Client: What surface does this minibinder cover on its target, cytochrome c from a Chloroflexota bacterium?

The target sequence is: MRRLVFWLALLGIALAACATNNTNSLPTDYASLAPPPGILDSPDAIAQGRVLFLQDCAACHGVRGDGRGKMRATFGPPPANFTDPVLRVQRTPQYLFWRISEGGRVEPFRAQGSIMPAWKYQLSEAERWQLVAFLRTLAP

The 83-residue starting design is: DDEENLTPEERQIVDDINLKNEVMVFLIMYKQMPEKPSKEKLQKFKELVEKQAETVIDPEVKEAVAKALAFLDEKLNDPNYKP

The two are predicted to dock like this:
Amino acid sequence: MRRLVFWLALLGIALAACATNNTNSLPTDYASLAPPPGILDSPDAIAQGRVLFLQDCAACHGVRGDGRGKMRATFGPPPANFTDPVLRVQRTPQYLFWRISEGGRVEPFRAQGSIMPAWKYQLSEAERWQLVAFLRTLAP
Amino acid sequence: DDEENLTPEERQIVDDINLKNEVMVFLIMYKQMPEKPSKEKLQKFKELVEKQAETVIDPEVKEAVAKALAFLDEKLNDPNYKP
Repeated sequence: MRRLVFWLALLGIALAACATNNTNSLPTDYASLAPPPGILDSPDAIAQGRVLFLQDCAACHGVRGDGRGKMRATFGPPPANFTDPVLRVQRTPQYLFWRISEGGRVEPFRAQGSIMPAWKYQLSEAERWQLVAFLRTLAP
Repeated sequence: DDEENLTPEERQIVDDINLKNEVMVFLIMYKQMPEKPSKEKLQKFKELVEKQAETVIDPEVKEAVAKALAFLDEKLNDPNYKP
């Protein structure tokens, strides 16, 4: 009885840990994604990611990624500041890929009033990883 | 791409490109917004676009801006518009 209760308690702790991570963690299918090998440090991917960022992101996030784009003043809550070191520590490549792909269409961002588009409808998977490669350069 | 090191002509090219991107992103964002902006917010954005458009020289950018302004005017002039 004591040994069985001990194993059930350990199993329950593991399940609770998984449930706790769902409020600040990306979905499991995104967490398991691997970027194409070498893309995150590829100079060509970073350069292409910058082009895409200026085209699709900078209107809200600012050309420097500081969250000070001209459209933010008009339409919505402040977008992320990619130069913030606190966000850098908390934002894995898979997290950034998820945010770009789904935008404000998923929880918790929908409930927070996010207006960020889901870019999976406009950008290929490779292009979204190129954006991730570029975004990582904004916060040293 | 430091704006402080650009000639006036280079700065205008950059500003034209940025404005085109801004109006294109607006249209994508608007389509996906679950709650549409108030007319007050649309009017503010229209004024921002118009101010930037005063110096546009690229014909492709002029066309993109004209389409965005026409879309904004359609919504602003719609008596049945619901945010």

Consultant: It covers a patch of helices and loops. The binder's first helix runs from target L54, Q55 and D56, across M71 and F75, to the region around P117 and W119. Its second helix lies along the target loop bearing K70, T74 and F75. Every structure and outcome here is computed, and none rests on a binding measurement.

Client: The first step changes the binder's E to N at position 22 and K to H at position 41. What happens?

Consultant: The pair is predicted to be strongly deleterious. In the starting design, E22 on the first helix rests against target A59 and M71, while K41 on the second lies against target F75. Both replacements shorten the carbon chain available to these nonpolar partners, which may matter, but the variant has no reliable placement to inspect. The starting design remains the running best.

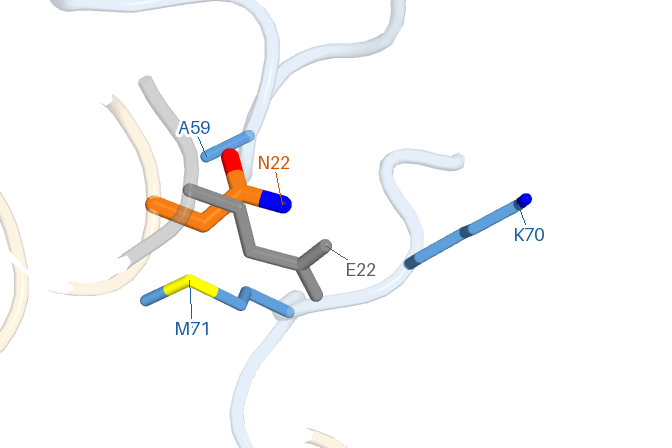
E to N at position 22 beside target A59, K70 and M71, with the old side chain gray, the new one orange and target residues blue. In every panel, a dashed line is a polar contact in that particular model; some don't hold up in repeat predictions, and the text doesn't count them.

Client: What about E to R at position 22 with M to Q at position 29?

Consultant: This is also predicted to be highly deleterious. Binder M29, on the first helix, sits among target M71, F75 and I115. Glutamine would bring a polar amide into that oily cluster, and arginine a bulky positive group toward target A59. Either could be responsible, since the new contacts are uncertain.

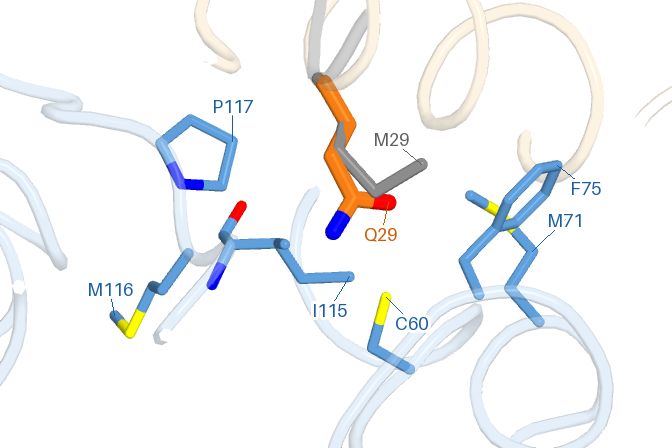
M to Q at position 29, overlaid on the earlier pose, with target M71, F75 and I115.

Client: And V to P at position 25 with L to M at position 42?

Consultant: The predicted effect is severely deleterious, with no dependable docking. Binder V25 meets target D56 and M71 from within the first helix, whereas L42 on the second only grazes target F75. Proline lacks the backbone hydrogen that a helix needs, making it the likelier cause, though the changes are not separated.

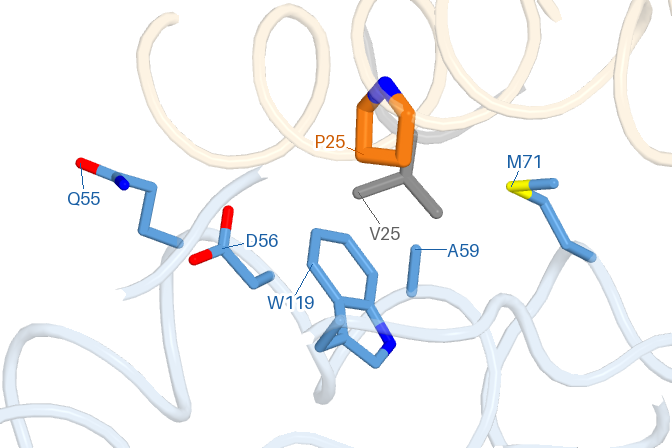
V to P at position 25, overlaid on the earlier pose, with target D56, A59 and M71.

Client: How do D to Q at position 1 and E to D at position 22 fare?

Consultant: They are predicted to be deleterious. Binder D1, in the opening loop, forms a salt bridge with target R50, which the uncharged glutamine only brushes. The shorter D22 hardly reaches target A59 and M71. Binder Q32 gains a backbone hydrogen bond with target R105, apparently too little to compensate.

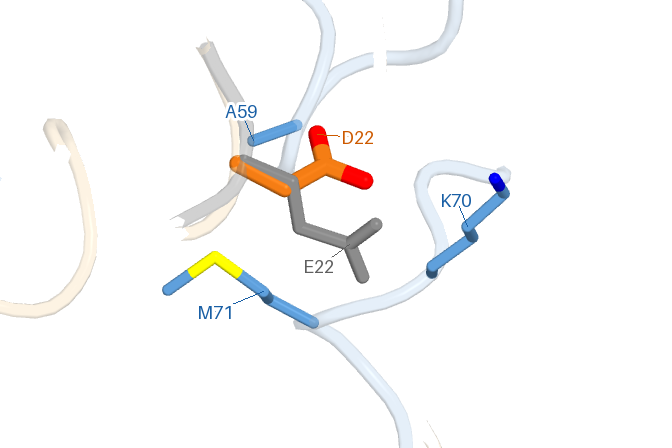
E to D at position 22, with target A59, K70 and M71.

Client: Next is E to I at position 22 with Q to N at position 32.

Consultant: That step is predicted to be strongly deleterious, and its binding geometry is unresolved. Binder Q32, on the first helix, touches target P117 and A118 and hydrogen bonds to the A118 backbone. Asparagine may be too short for that bond. Isoleucine is nonpolar, but it branches near the backbone and may lack the reach of E22.

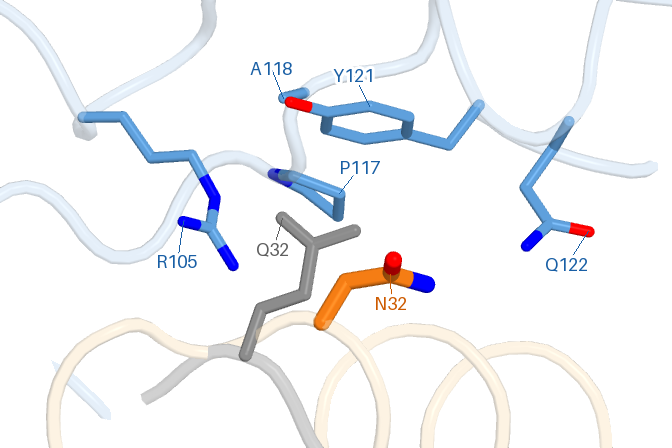
Q to N at position 32, with target R105, P117 and A118.

Client: What follows from D to W at position 1 and N to Q at position 21?

Consultant: A large deleterious effect is predicted. Tryptophan gives up the salt bridge to target R50 and finds no lasting partner. On the first helix, Q21 still touches target Q55 but loses the hydrogen bond that N21 makes to the target's L54 backbone. An extra carbon plausibly puts the same amide out of register.

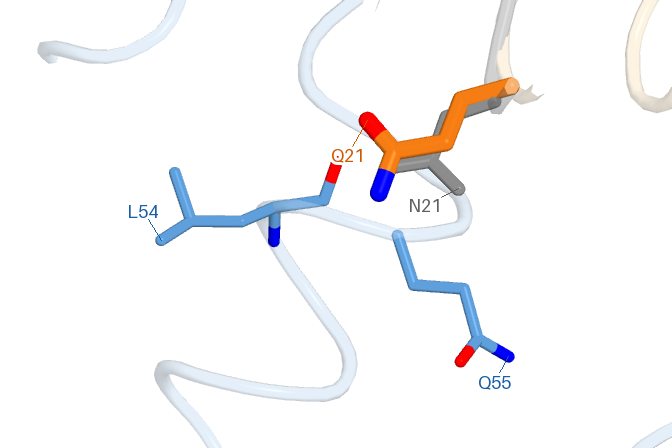
N to Q at position 21, with target L54 and Q55.

Client: Suppose the changes are N to E at position 21 and Q to V at position 32.

Consultant: Together they are predicted to be highly deleterious, leaving no trustworthy complex. The original amides hydrogen bond to the target backbone at L54 and A118. Neither a charged glutamate nor a valine side chain can donate such a bond, so the helix may lose its anchoring at both sites.

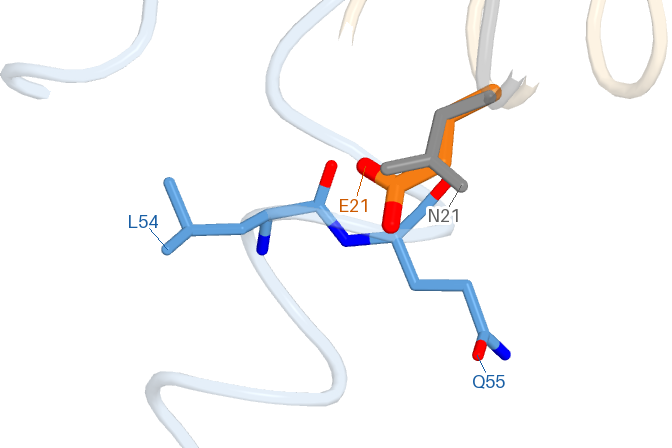
N to E at position 21, overlaid on the earlier pose, with target L54 and Q55.

Client: What of E to D at position 22 with F to L at position 45?

Consultant: This is predicted to be severely deleterious. Binder F45, on the second helix, sets its ring against target M71 and F75, and leucine would fill less of that space. The earlier variant with D22 still docks convincingly and this one does not, which suggests that the ring matters, without isolating it.

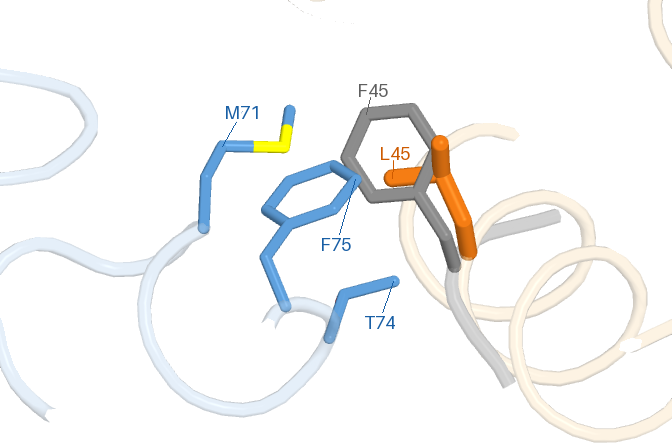
F to L at position 45, with target M71, T74 and F75.

Client: And M to E at position 29 with L to N at position 48?

Consultant: The prediction is strongly deleterious, with no clear placement. Glutamate would put a charge where binder M29 meets target M71, F75 and I115, probably at a high cost in lost hydration. L48 on the second helix only skims target K70 and T74, though asparagine there could weaken the helix itself.

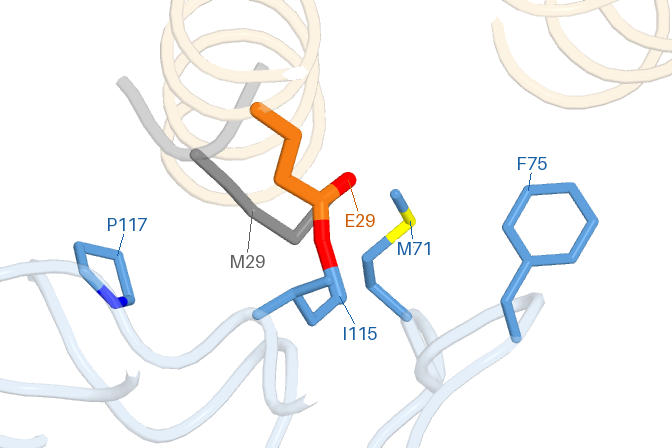
M to E at position 29, with target M71, F75, I115 and P117.

Client: How about V to M at position 25 and F to Y at position 45?

Consultant: These are predicted to be highly deleterious. Both original residues touch target M71. A longer side chain at 25 may crowd that region, and tyrosine may bury a hydroxyl without a partner. Neither idea can be checked, because the variant's position on the target is uncertain.

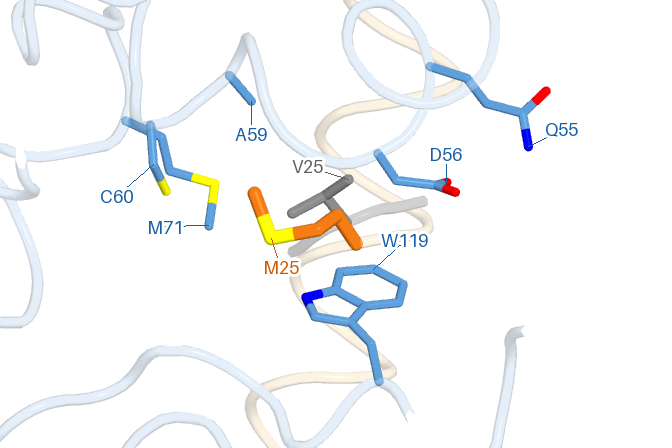
V to M at position 25, with target D56, M71 and W119.

Client: What does I to L at position 28 do alongside P to R at position 37?

Consultant: The step is predicted to be strongly deleterious, and no credible arrangement emerges. Binder I28, on the first helix, fits against target P117, W119 and Q122, while P37 in the following loop meets target F75. Leucine alters the branching, and arginine replaces a rigid ring with a flexible charged chain, so either may spoil the fit.

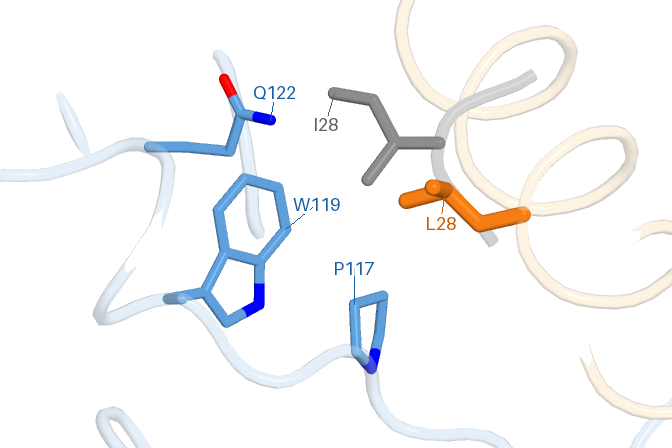
I to L at position 28, with target P117, W119 and Q122.

Client: Then comes E to L at position 3 with E to M at position 22.

Consultant: This pair is predicted to be beneficial, and both changes enter the running best. Loop position 3 has no stable target contact before or after. M22 keeps glutamate's partners, target A59 and M71, and plausibly suits them by offering similar reach without a charge, although its effect is not isolated. Elsewhere, binder Q52 settles against target K70, and binder V25 loses touch with target M71.

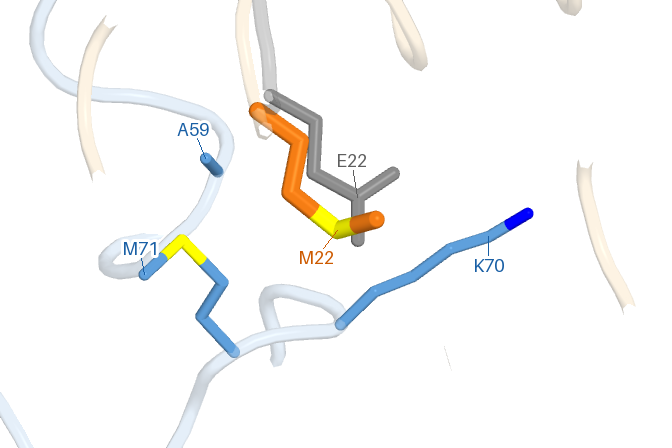
E to M at position 22, with target A59, K70 and M71.

Client: From there, what about D to W at position 2 and M to L at position 29?

Consultant: They are predicted to be deleterious and are not kept. L29 touches target I115 and P117 but gives up M71 and F75. Binder W2 newly reaches target L54, L3 meets target V63 and R64, and N21 bonds to the target's Q55 backbone. However, binder M22, V25 and Q32 lose their packing against target A59, D56 and A118, respectively. Gains at the edge seem not to repay a looser center.

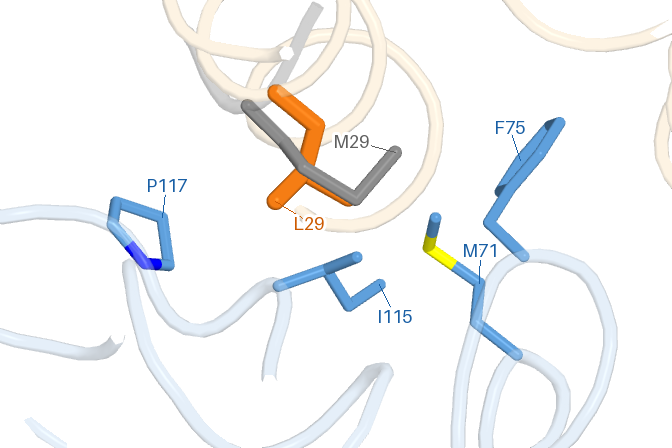
M to L at position 29, with target M71, F75, I115 and P117.

Client: What happens with Q to E at position 52 and T to N at position 55 of the binder?

Consultant: The predicted effect is beneficial, so both are carried forward. On the second helix, Q52 hydrogen bonds to target K70, whereas E52 forms a salt bridge while still lying against it. That charge pairing is the likelier explanation, since binder loop position 55 has no persistent target contact with either residue.

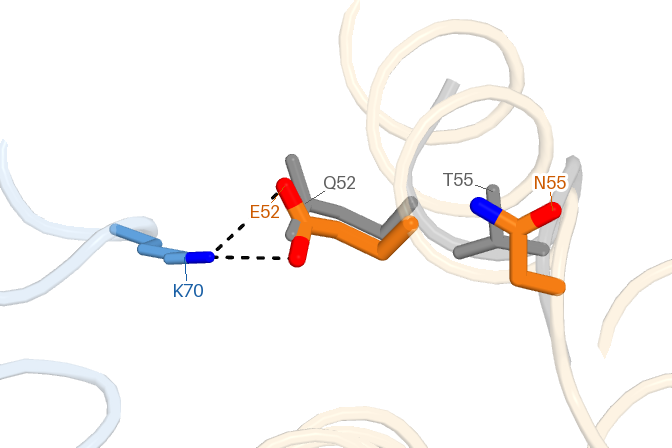
Q to E at position 52 and T to N at position 55, with target K70.

Client: And N to S at position 21 with V to T at position 25?

Consultant: This step is predicted to be deleterious. S21 hydrogen bonds to the target backbone at Q55 as well as L54, and T25 trades valine's packing against target D56 for a bond to its backbone. Meanwhile, binder M29 loses target M71. New hydrogen bonds must displace bonds to water, so they may not make up for lost packing.

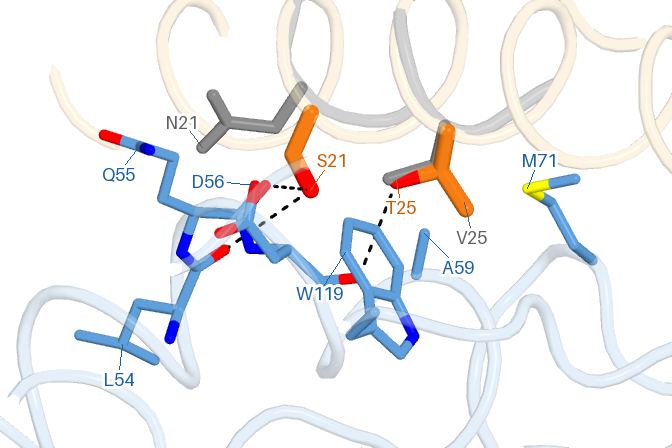
N to S at position 21 and V to T at position 25, with target L54, Q55 and D56.

Client: How do M to P at position 22 and P to A at position 37 turn out?

Consultant: They are predicted to be severely deleterious, with no settled docking. Proline removes the side chain that reaches target A59 and M71 and probably distorts the first helix. Alanine at 37 offers target F75 less surface and may loosen the binder's loop.

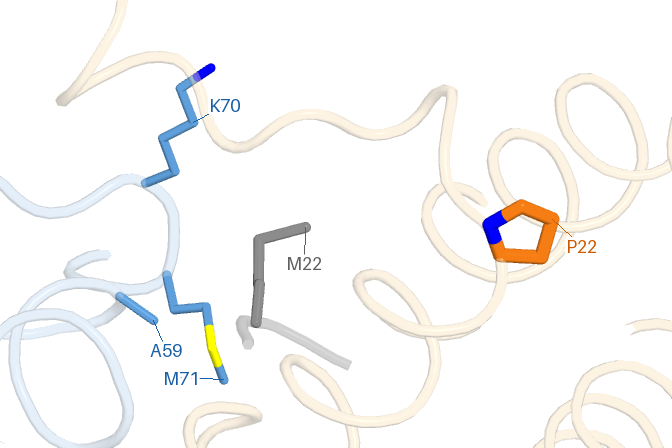
M to P at position 22, overlaid on the earlier pose, with target A59, K70 and M71.

Client: What about E to D at position 4 and N to F at position 18?

Consultant: The pair is predicted to be beneficial and joins the running best. In the opening loop, D4 preserves glutamate's salt bridge to target R64. On the first helix, N18 has no regular partner, but F18 lies against target L54 and V63. Covering those nonpolar side chains probably explains the gain, though D4 may contribute. Binder K41 also gains a hydrogen bond to the target's F75 backbone.

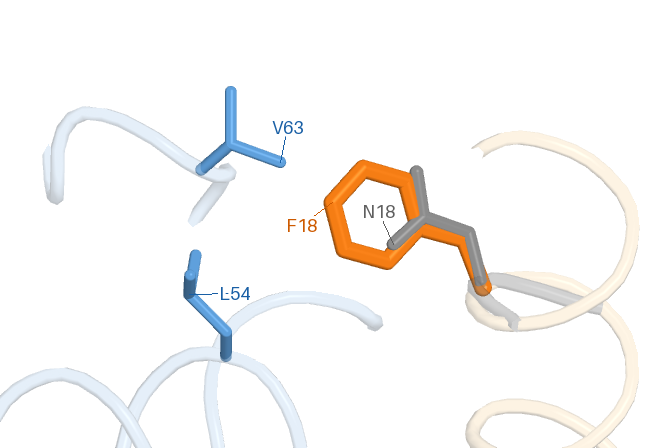
N to F at position 18, with target L54 and V63.

Client: And D to Q at position 2 with F to R at position 26?

Consultant: A strongly deleterious result is predicted, and the variant cannot be placed reliably. In the running best, D2 forms a salt bridge with target R50, and F26 on the first helix meets target F75. Glutamine removes the complementary charge, while arginine puts a charge where an aromatic ring seems to fit.

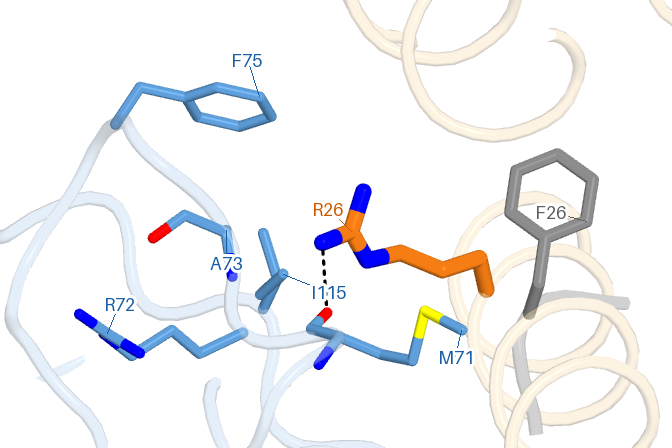
F to R at position 26, with target M71, F75 and I115.

Client: What do M to L at position 33 and E to K at position 52 do?

Consultant: They are predicted to be deleterious. Binder loop residue 33 touches target I115 either way. K52 still lies against target K70, but like charges replace the salt bridge, which is the probable cost. Binder V25 regains target M71 without rescuing the design.

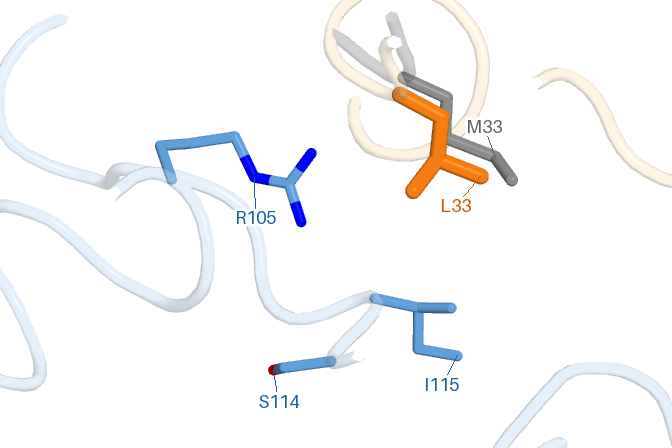
M to L at position 33, with target R105, S114 and I115.

Client: Which design is best overall?

Consultant: It is the one carrying L3, D4, F18, M22, E52 and N55. It is predicted to be far better than the start, with a confidently modelled interface.

Its sequence is: DDLDNLTPEERQIVDDIFLKNMVMVFLIMYKQMPEKPSKEKLQKFKELVEKEAENVIDPEVKEAVAKALAFLDEKLNDPNYKP

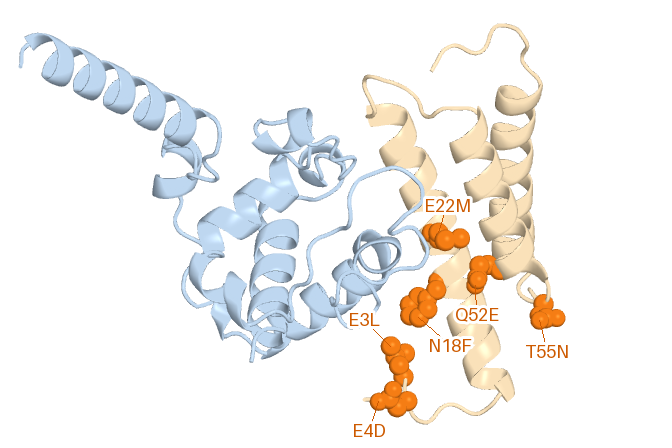
The final complex, with the target pale blue, the binder pale orange and side chains that differ from the start as orange spheres.

Client: So what does this target want from a binder?

Consultant: The predictions favor a nonpolar center, with binder M22 against target A59 and M71, and binder F26, M29, P37 and F45 around target F75. On either side, they favor binder F18 over target L54 and V63, V25 against target D56, and I28 against target P117 and W119. The amides of binder N21 and Q32 appear well sized to reach the target backbone. At the rim, acidic residues at binder positions 1, 2, 4 and 52 complement target R50, R64 and K70.

Because the changes come in pairs, these individual preferences are inferences. The predictions argue against proline in the first helix, polar or charged replacements at 26 and 29, short or bulky positive side chains at 22, and a positive charge facing target K70. Even conservative swaps at the center call for caution, since shape seems to matter there as much as chemistry.